# Mutating a minibinder against a LexA DNA-binding domain protein

The target is a protein from Alphaproteobacteria that contains a LexA repressor DNA-binding domain, and its sequence here may cover just one domain. The binder is an 89-residue helical miniprotein. All structures and binding outcomes below are computed predictions, not measurements.

Target sequence: MNQKSGAARSPIVHSFTEKQGQYLAFIYAYSRLFRRPPAEADMQRHFQVSPPSVHQMVLTLERAGMIRRQPGVARSIELLVAPQDLPILE

Starting binder: QSSSSSAAALAGLSLVDRPIYRVYREYARLQGRGAAAAEGVSIEEAKRLLLSLSDRQLRRVVREIAREDPEIDGEFLLEFLRRRRRRLA

In silico complex, binder last:
């Protein structure tokens, strides 16, 4: 029984790149530290990348079903990947 | 060095640095030095403090931070800081 930890998440296998994993880990950590999702500007600053690059990554994660968000609404990102499946934030 | 921009500086800090600076400020308060003791403190000085704290001291600091700010998850913050300390060492 305990070997199937995360049974609620077991039907979903998330395949993401190292870079995608870092964004997901950032979203999780930020949300737990500040009890609200990051804005895209928070990701731009943390990862040192341009606004278009962050926005494209957000769209990619959404399309892949790893996050949900409300377009045009800041700080609306909802993480859909279980925390135990996330890499450690580097 | 730029103490006049503390609110703006906090908004600009990376995810990993903002909690470290807050640990410095709270530890200074627990040592009786007040909030002014953290004015002008560099992130490098705050990192040195984090590295110097025992796990027991860190747990105490985090408990006080979480008590003062209920929106912060104290257990998550503690583990986040432990990981950061290991990477800095």
């Amino acid at each position: 029984m305990n070997q199937k930890s995360g049974a609620a998440r077991s039907p979903i296998v998330h395949s993401f790149t190292e870079k995608q994993g870092q964004y997901l880990a950032f979203i999780y950590a930020y949300s737990r530290l500040f009890r609200r999702p990051p804005a895209e500007a928070d990701m731009q600053r943390h990862f040192q990348v341009s606004p278009p690059s962050v926005h494209q990554m957000v769209l990619t994660l959404e399309r892949a079903g790893m996050i949900r968000r409300q377009p045009g609404v800041a700080r609306s990102i909802e993480l859909l990947v279980a925390p135990q499946d996330l890499p450690i934030l580097e | 060095q730029s103490s006049s921009s503390s609110a703006a500086a906090l908004a600009g800090l990376s995810l990993v640095d903002r909690p470290i600076y807050r640990v410095y400020r709270e530890y200074a308060r627990l040592q009786g030095r007040g909030a002014a003791a953290a004015e002008g403190v560099s992130i490098e000085e705050a990192k040195r403090l984090l590295l110097s704290l025992s796990d027991r001291q860190l747990r105490r600091v985090v408990r006080e931070i979480a008590r003062e700010d209920p929106e912060i998850d104290g257990e998550f913050l503690l583990e986040f800081l432990r990981r950061r300390r290991r990477r800095l060492a």

The target site centres on a hydrophobic helical patch formed by Phe26, Tyr28, Ala29, Tyr30, Leu33 and Phe34. Around it lie Arg32, Arg35, His46 and a tail ending in Ile88, Leu89 and Glu90.

Initially, the binder covers this patch with Leu15, from a loop, and Phe76, from helix 6. Its Asp73 and Arg87 form salt bridges with target Arg32 and Glu90, respectively. Each trial mutates the best design so far, called the reference, and is compared with it.

## Trial 1: L15I/R18I/D73W

With L15I/R18I/D73W, computed binding goes down, and no reliable pose emerges. Branching nearer the backbone may spoil the fit of binder residue 15 on the patch, while tryptophan cannot reproduce the salt bridge to target Arg32. Neither effect is isolated.

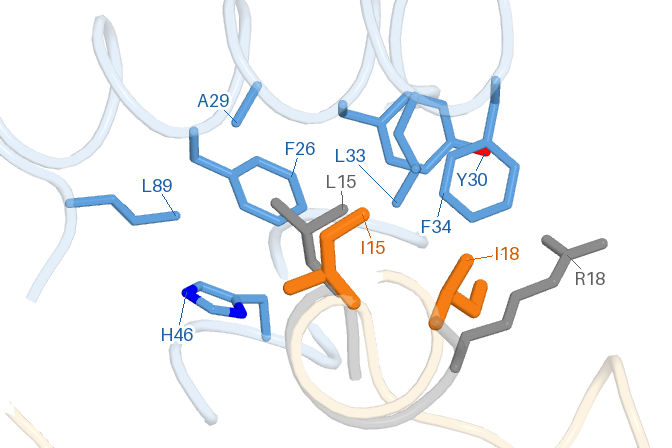
L15I and R18I near target Phe26, Tyr30, Leu33 and Phe34, with old side chains gray, new ones orange and target residues blue. In every panel, a dashed line is a polar contact in that particular model; the text goes by what most predictions agree on, which may be fewer bonds.

## Trial 2: L13Y/R18D/F76Q/R87H

L13Y/R18D/F76Q/R87H scores below the reference, and its placement is uncertain. In the reference, binder Phe76 lies against target Tyr28, Ala29, Arg32 and Leu33. Polar glutamine probably covers that surface poorly, and histidine is unlikely to sustain the charge pairing with target Glu90.

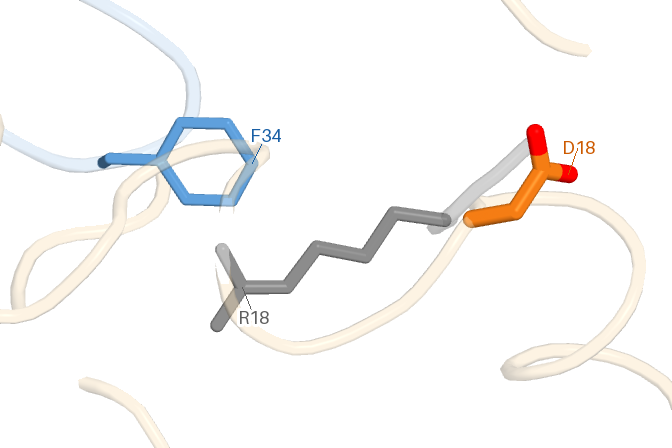
R18D beside target Phe34, with the variant laid onto the earlier pose.

## Trial 3: R83Q

R83Q improves the modelled interface and is carried forward. Neither side chain at this helix 6 position touches the target steadily, but the pose shifts. Binder Ser14 gains a hydrogen bond to target His46, and binder Val16 meets target Phe26, while binder Leu15 leaves Phe26 and Leu33. The benefit seems indirect, perhaps arising from less charge repulsion in an arginine-rich helix.

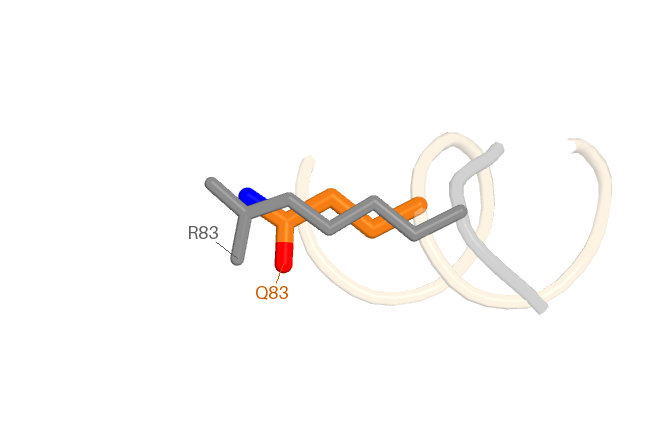
R83Q, with no target residue close enough to draw.

## Trial 4: L13Q/R84Y

Computed binding drops with L13Q/R84Y. Binder Arg84 donates hydrogen bonds to the backbone of target Leu89 and Glu90, whereas tyrosine finds no lasting partner. Binder residue 13 only grazes target Arg45 either way. Although binder Leu15 regains packing, the hydrogen bond to target His46 disappears, so lost polar contacts may explain the decline.

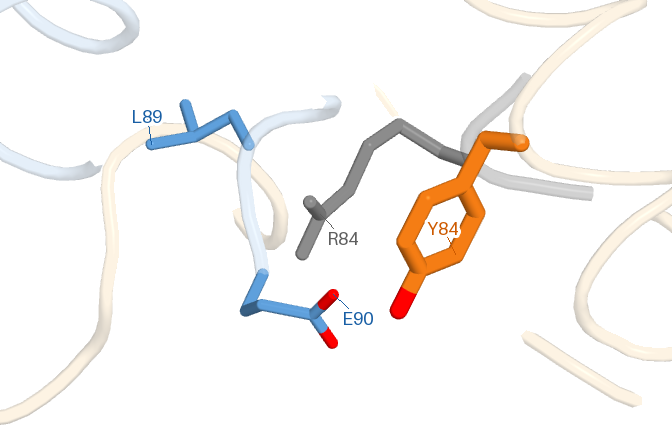
R84Y beside target Leu89 and Glu90.

## Trial 5: S14A/F80G/R84P

The modelled interface deteriorates sharply under S14A/F80G/R84P, leaving no dependable pose. Alanine lacks the hydroxyl that bonds to target His46, and glycine removes a ring resting on target Ala29 and Leu33. Glycine and proline may also destabilize the binder's helix 6.

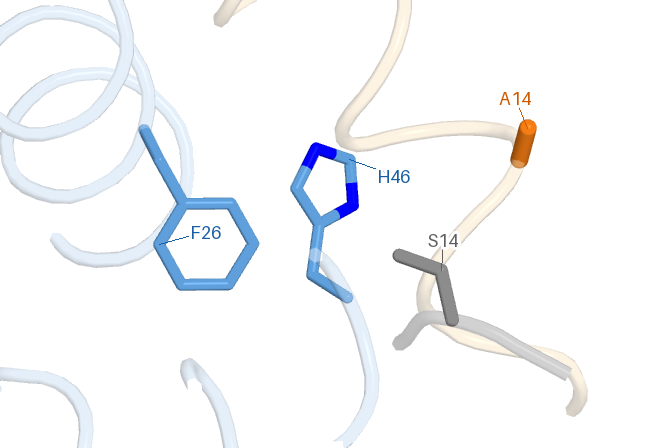
S14A near target Phe26 and His46, superimposed on the earlier pose.

## Trial 6: V16L/I20F/R29K/R84E

V16L/I20F/R29K/R84E scores far below the reference and cannot be placed reliably. Leucine may crowd the spot where binder Val16 meets target Phe26 and Leu33. Glutamate cannot donate arginine's hydrogen bonds and could repel target Glu90. Binder Ile20 and Arg29 have no steady target contacts to lose.

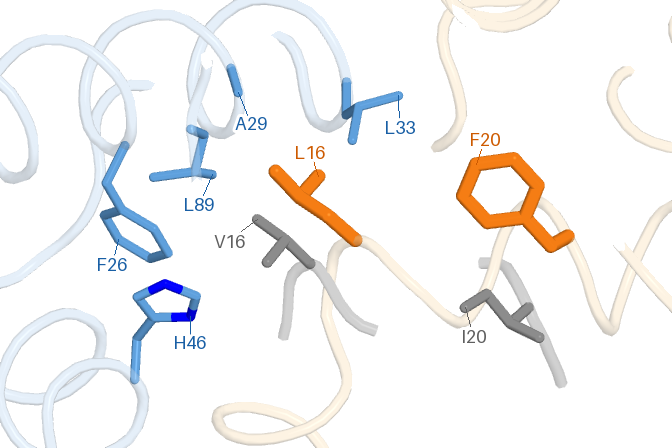
V16L and I20F with target Phe26, Ala29, Leu33, His46 and Leu89.

## Trial 7: R84Q

On its own, R84Q lowers computed binding, and the pose becomes uncertain. Glutamine can donate hydrogen bonds, but it is neutral and shorter than arginine. In this reference, it may reach the backbone of target Leu89 and Glu90 less easily.

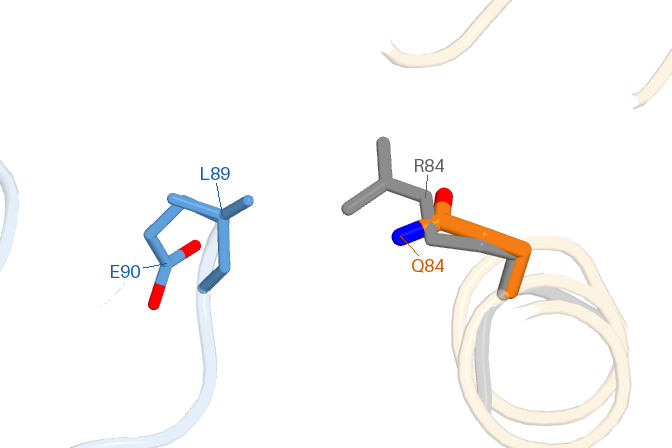
R84Q near target Leu89 and Glu90, overlaid on the earlier pose.

## Trial 8: S14Q/V16A/D73P

S14Q/V16A/D73P sends computed binding steeply down, with no trustworthy pose. Each mutation alters a contact: glutamine may be too long to bond with target His46, alanine offers less surface to target Phe26 and Leu33, and proline forfeits the salt bridge to target Arg32. Their shares of the loss are unknown.

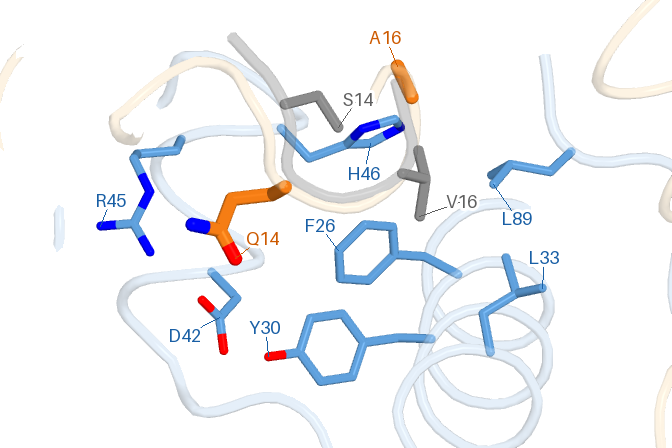
V16A and S14Q with target residues including Phe26, Leu33 and His46.

## Trial 9: R33I

R33I makes the modelled interface deteriorate severely, and the binder's placement is unresolved. Binder Arg33 sits in a loop with no persistent target partner, so the contacts do not explain this result.

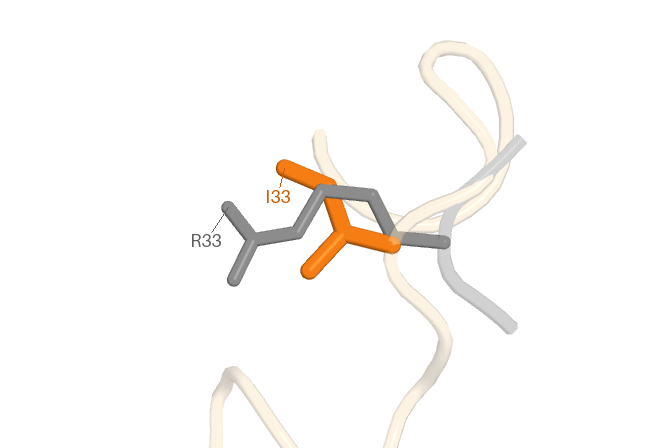
R33I, with no target residue within drawing distance.

## Trial 10: R29K

The R29K variant scores below the reference. This mutation in the binder's helix 2 keeps the positive charge, and neither residue engages the target steadily. The interface offers no evident cause.

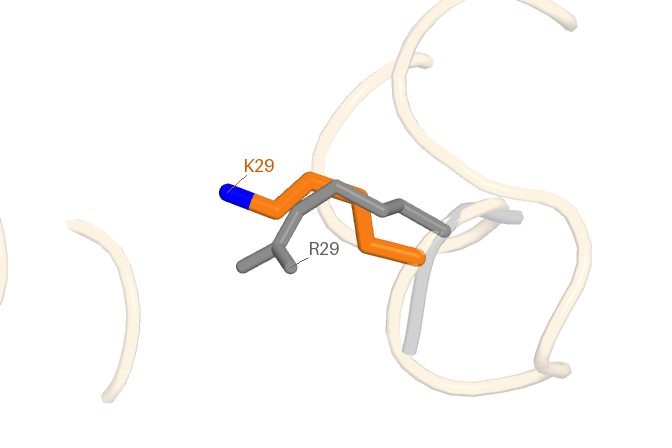
R29K, with no target residue near enough to show.

## Trial 11: L13V/V16A/I72V/D73K

Computed binding falls heavily with L13V/V16A/I72V/D73K, and no clear pose remains. Lysine puts a positive charge where binder Asp73 adjoins target Arg32 and Arg35, which probably causes repulsion. Trimming binder Val16 may add to the loss, while binder Leu13 and Ile72 have only marginal contacts at stake.

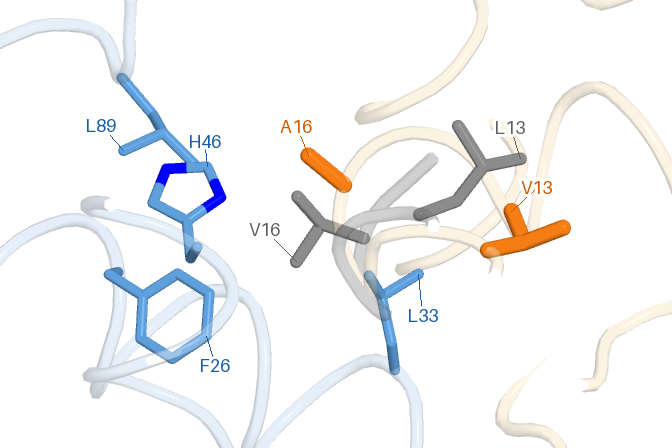
V16A and L13V laid onto the earlier pose, near target Phe26, Leu33, His46 and Leu89.

## Trial 12: D17Q/A35P/Q57E/R84Q

D17Q/A35P/Q57E/R84Q scores far above the reference and replaces it. Binder Gln84 keeps the hydrogen bond to the backbone of target Leu89, though not Glu90. Binder Leu15 gains packing against target Phe26, Ala29 and Leu33. Meanwhile, the binder loses Ser14's bond to target His46, Val16's contact with target Phe26 and Phe80's with target Leu33.

The other three mutated positions make no steady target contact. Since R84Q alone lowers computed binding, one or more of them presumably changes its setting or outweighs its cost.

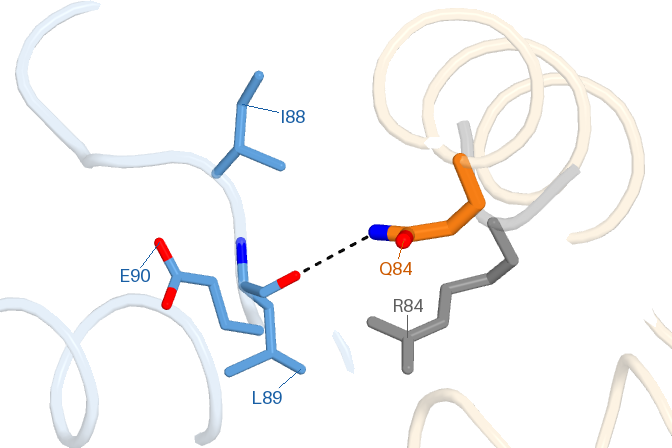
R84Q beside target Ile88, Leu89 and Glu90.

## Trial 13: S3P/R29K/G34S

Computed binding goes up with S3P/R29K/G34S, and all three mutations are kept. None of these binder positions holds a target contact before or after, leaving the gain unexplained. R29K, unfavorable alone in an earlier reference, is at least tolerated here.

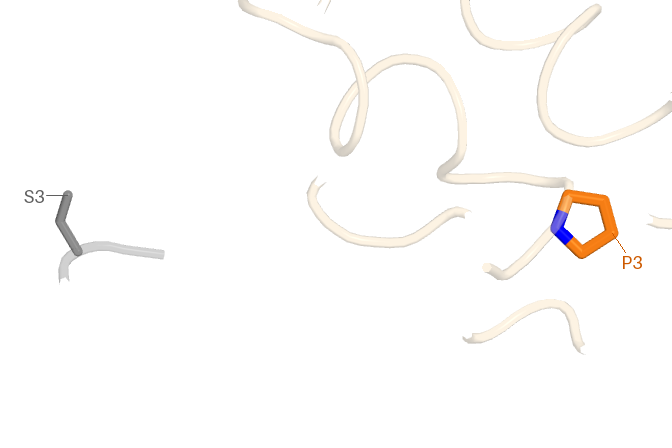
S3P, with the old binder laid onto the new pose and no target residue nearby.

## Trial 14: A11K/L13Q/L15A/R18A

With A11K/L13Q/L15A/R18A, the modelled interface deteriorates. Binder Leu15 reaches target Phe26, Ala29, Tyr30, Leu33, Phe34 and Leu89, and its backbone bonds to target His46. Alanine retains only Tyr30 and Phe34. Binder Ser14 and Val16 pick up some of the abandoned partners, but binder Pro70 and Asp73 lose backbone hydrogen bonds to the target. Shrinking residue 15 is a likely cause, though it is not tested alone.

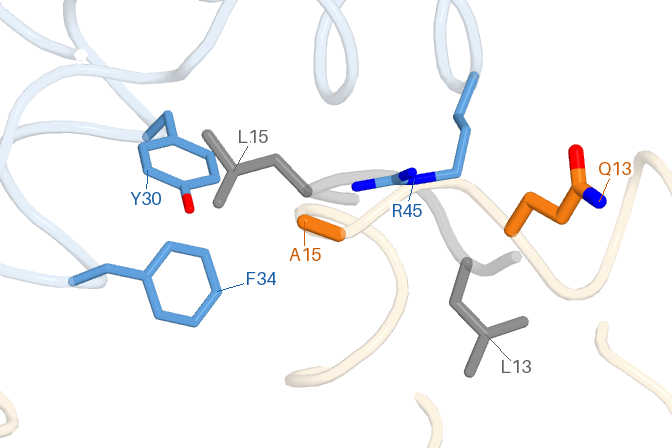
L15A and L13Q near target Tyr30, Phe34 and Arg45, with the old binder laid onto the new pose.

## Trial 15: A11L/S14A/F80R/Q83H

A11L/S14A/F80R/Q83H brings a large drop in computed binding and an uncertain pose. Binder Phe80 rests on target Ala29 and Leu89, nonpolar neighbors that probably suit charged arginine poorly. The other mutations alter a contact with target His46 and glancing ones with target Arg45 and Ile88.

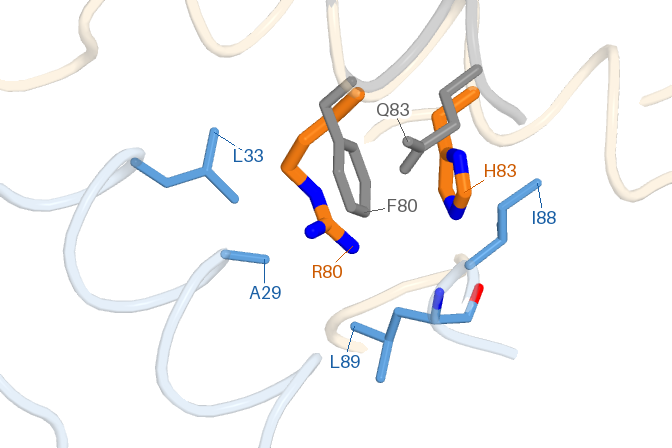
F80R and Q83H overlaid on the earlier pose, with target Ala29, Leu33, Ile88 and Leu89.

## Trial 16: D73W/F80I

The D73W/F80I pair scores far below the reference and yields no convincing pose. Binder Asp73 nestles against target Leu33 and Arg35, with a hydrogen bond joining its backbone to that of Leu33. Bulky tryptophan may disrupt this close approach, and β-branched isoleucine may sit poorly in helix 6.

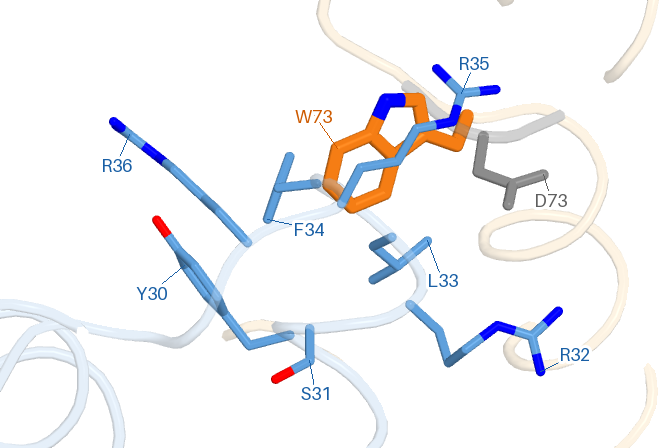
D73W laid onto the earlier pose, beside target residues Tyr30 through Arg36.

## Trial 17: V61Y/F80L

The modelled interface improves with V61Y/F80L, which becomes the reference. Binder Leu80 gives up phenylalanine's contacts with target Ala29 and Leu89, and binder residue 61, in helix 5, has no steady target partner in either form. The ring at position 80 is thus dispensable here. Better helix stability or internal packing could be responsible, but the contacts do not account for the gain.

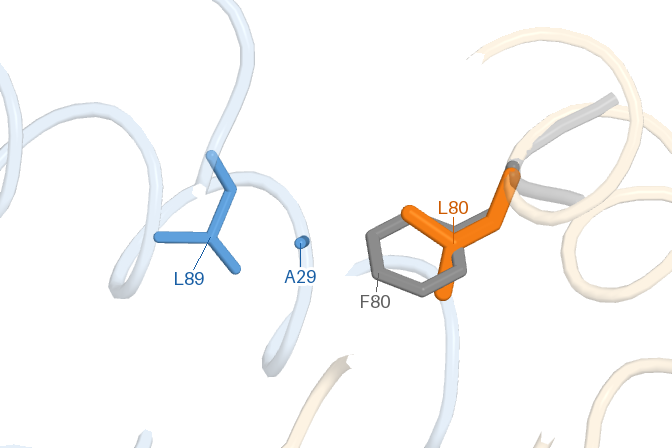
F80L with target Ala29 and Leu89.

## Trial 18: F76I/Q83W/R87S

Under F76I/Q83W/R87S, computed binding plunges and the pose is undetermined. Isoleucine probably cannot span target Tyr28, Ala29, Arg32 and Leu33 as the flat ring does. Tryptophan may also crowd target Ile88, and serine lacks arginine's reach toward target Ile88 and Glu90.

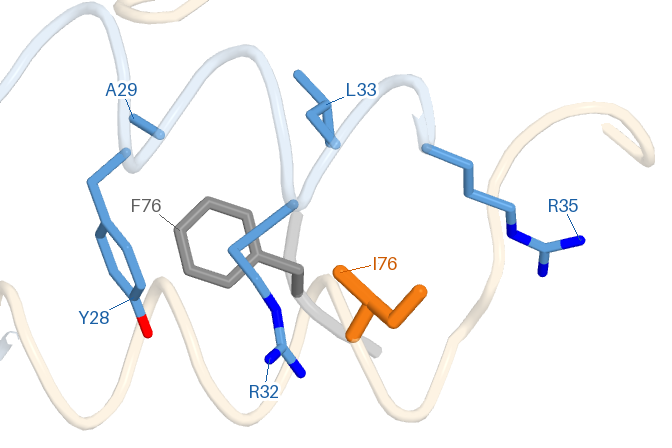
F76I with target Tyr28, Ala29, Arg32, Leu33 and Arg35.

## Trial 19: Y21F/A36E/V41A/S42T

Y21F/A36E/V41A/S42T scores far below the reference. None of these binder positions touches the target consistently, before or after. Binder Arg87 loses its packing against target Glu90, but that alone hardly explains so large a decline.

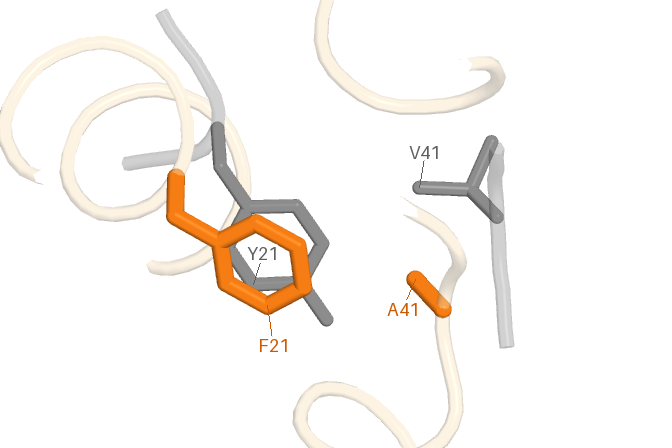
Y21F and V41A, with no target residue close enough to appear.

## What the target asks of a binder

The best design comes from trial 17 and scores far above the start, with a confidently predicted interface. It carries S3P/D17Q/R29K/G34S/A35P/Q57E/V61Y/F80L/R83Q/R84Q.

Final binder: QSPSSSAAALAGLSLVQRPIYRVYREYAKLQGRSPAAAEGVSIEEAKRLLLSLSDRELRRYVREIAREDPEIDGEFLLELLRQQRRRLA

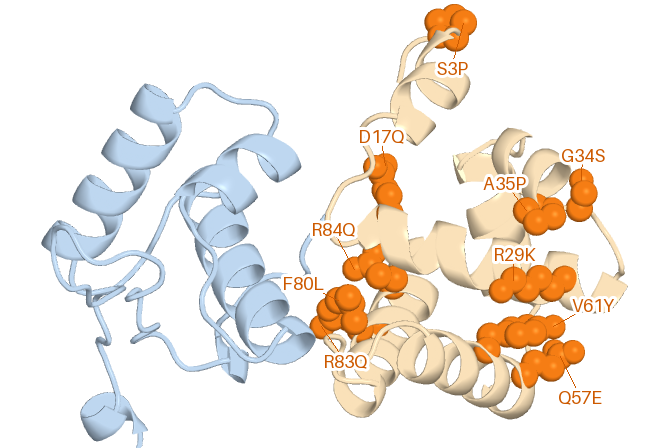
The final complex, with the target pale blue, the binder pale orange and side chains that differ from the start as orange spheres.

The predictions favor two substantial hydrophobic side chains on the target's helical patch: leucine at binder position 15 and phenylalanine at 76. Binder Val16, Ile72 and Leu77 add nonpolar contacts with target Leu89, Phe34 and Leu33, respectively.

At the rim, the favored design is polar. Binder Ser14 and the backbone of Leu15 meet target His46, while binder Asp73 pairs with target Arg35 and bonds to the backbone of target Leu33. Along the target's tail, binder Gln83 rests on Ile88, Gln84 bonds to the Leu89 backbone, and the long Arg87 side chain lies against Ile88 and Glu90.

The predictions disfavor variants that shrink binder residues 15 or 16, remove the ring at 76, replace the acid at 73, or put glycine and proline into helix 6, although this evidence comes from combined mutations. Positions without target contacts also matter, and a mutation that lowers computed binding alone can belong to a favored combination.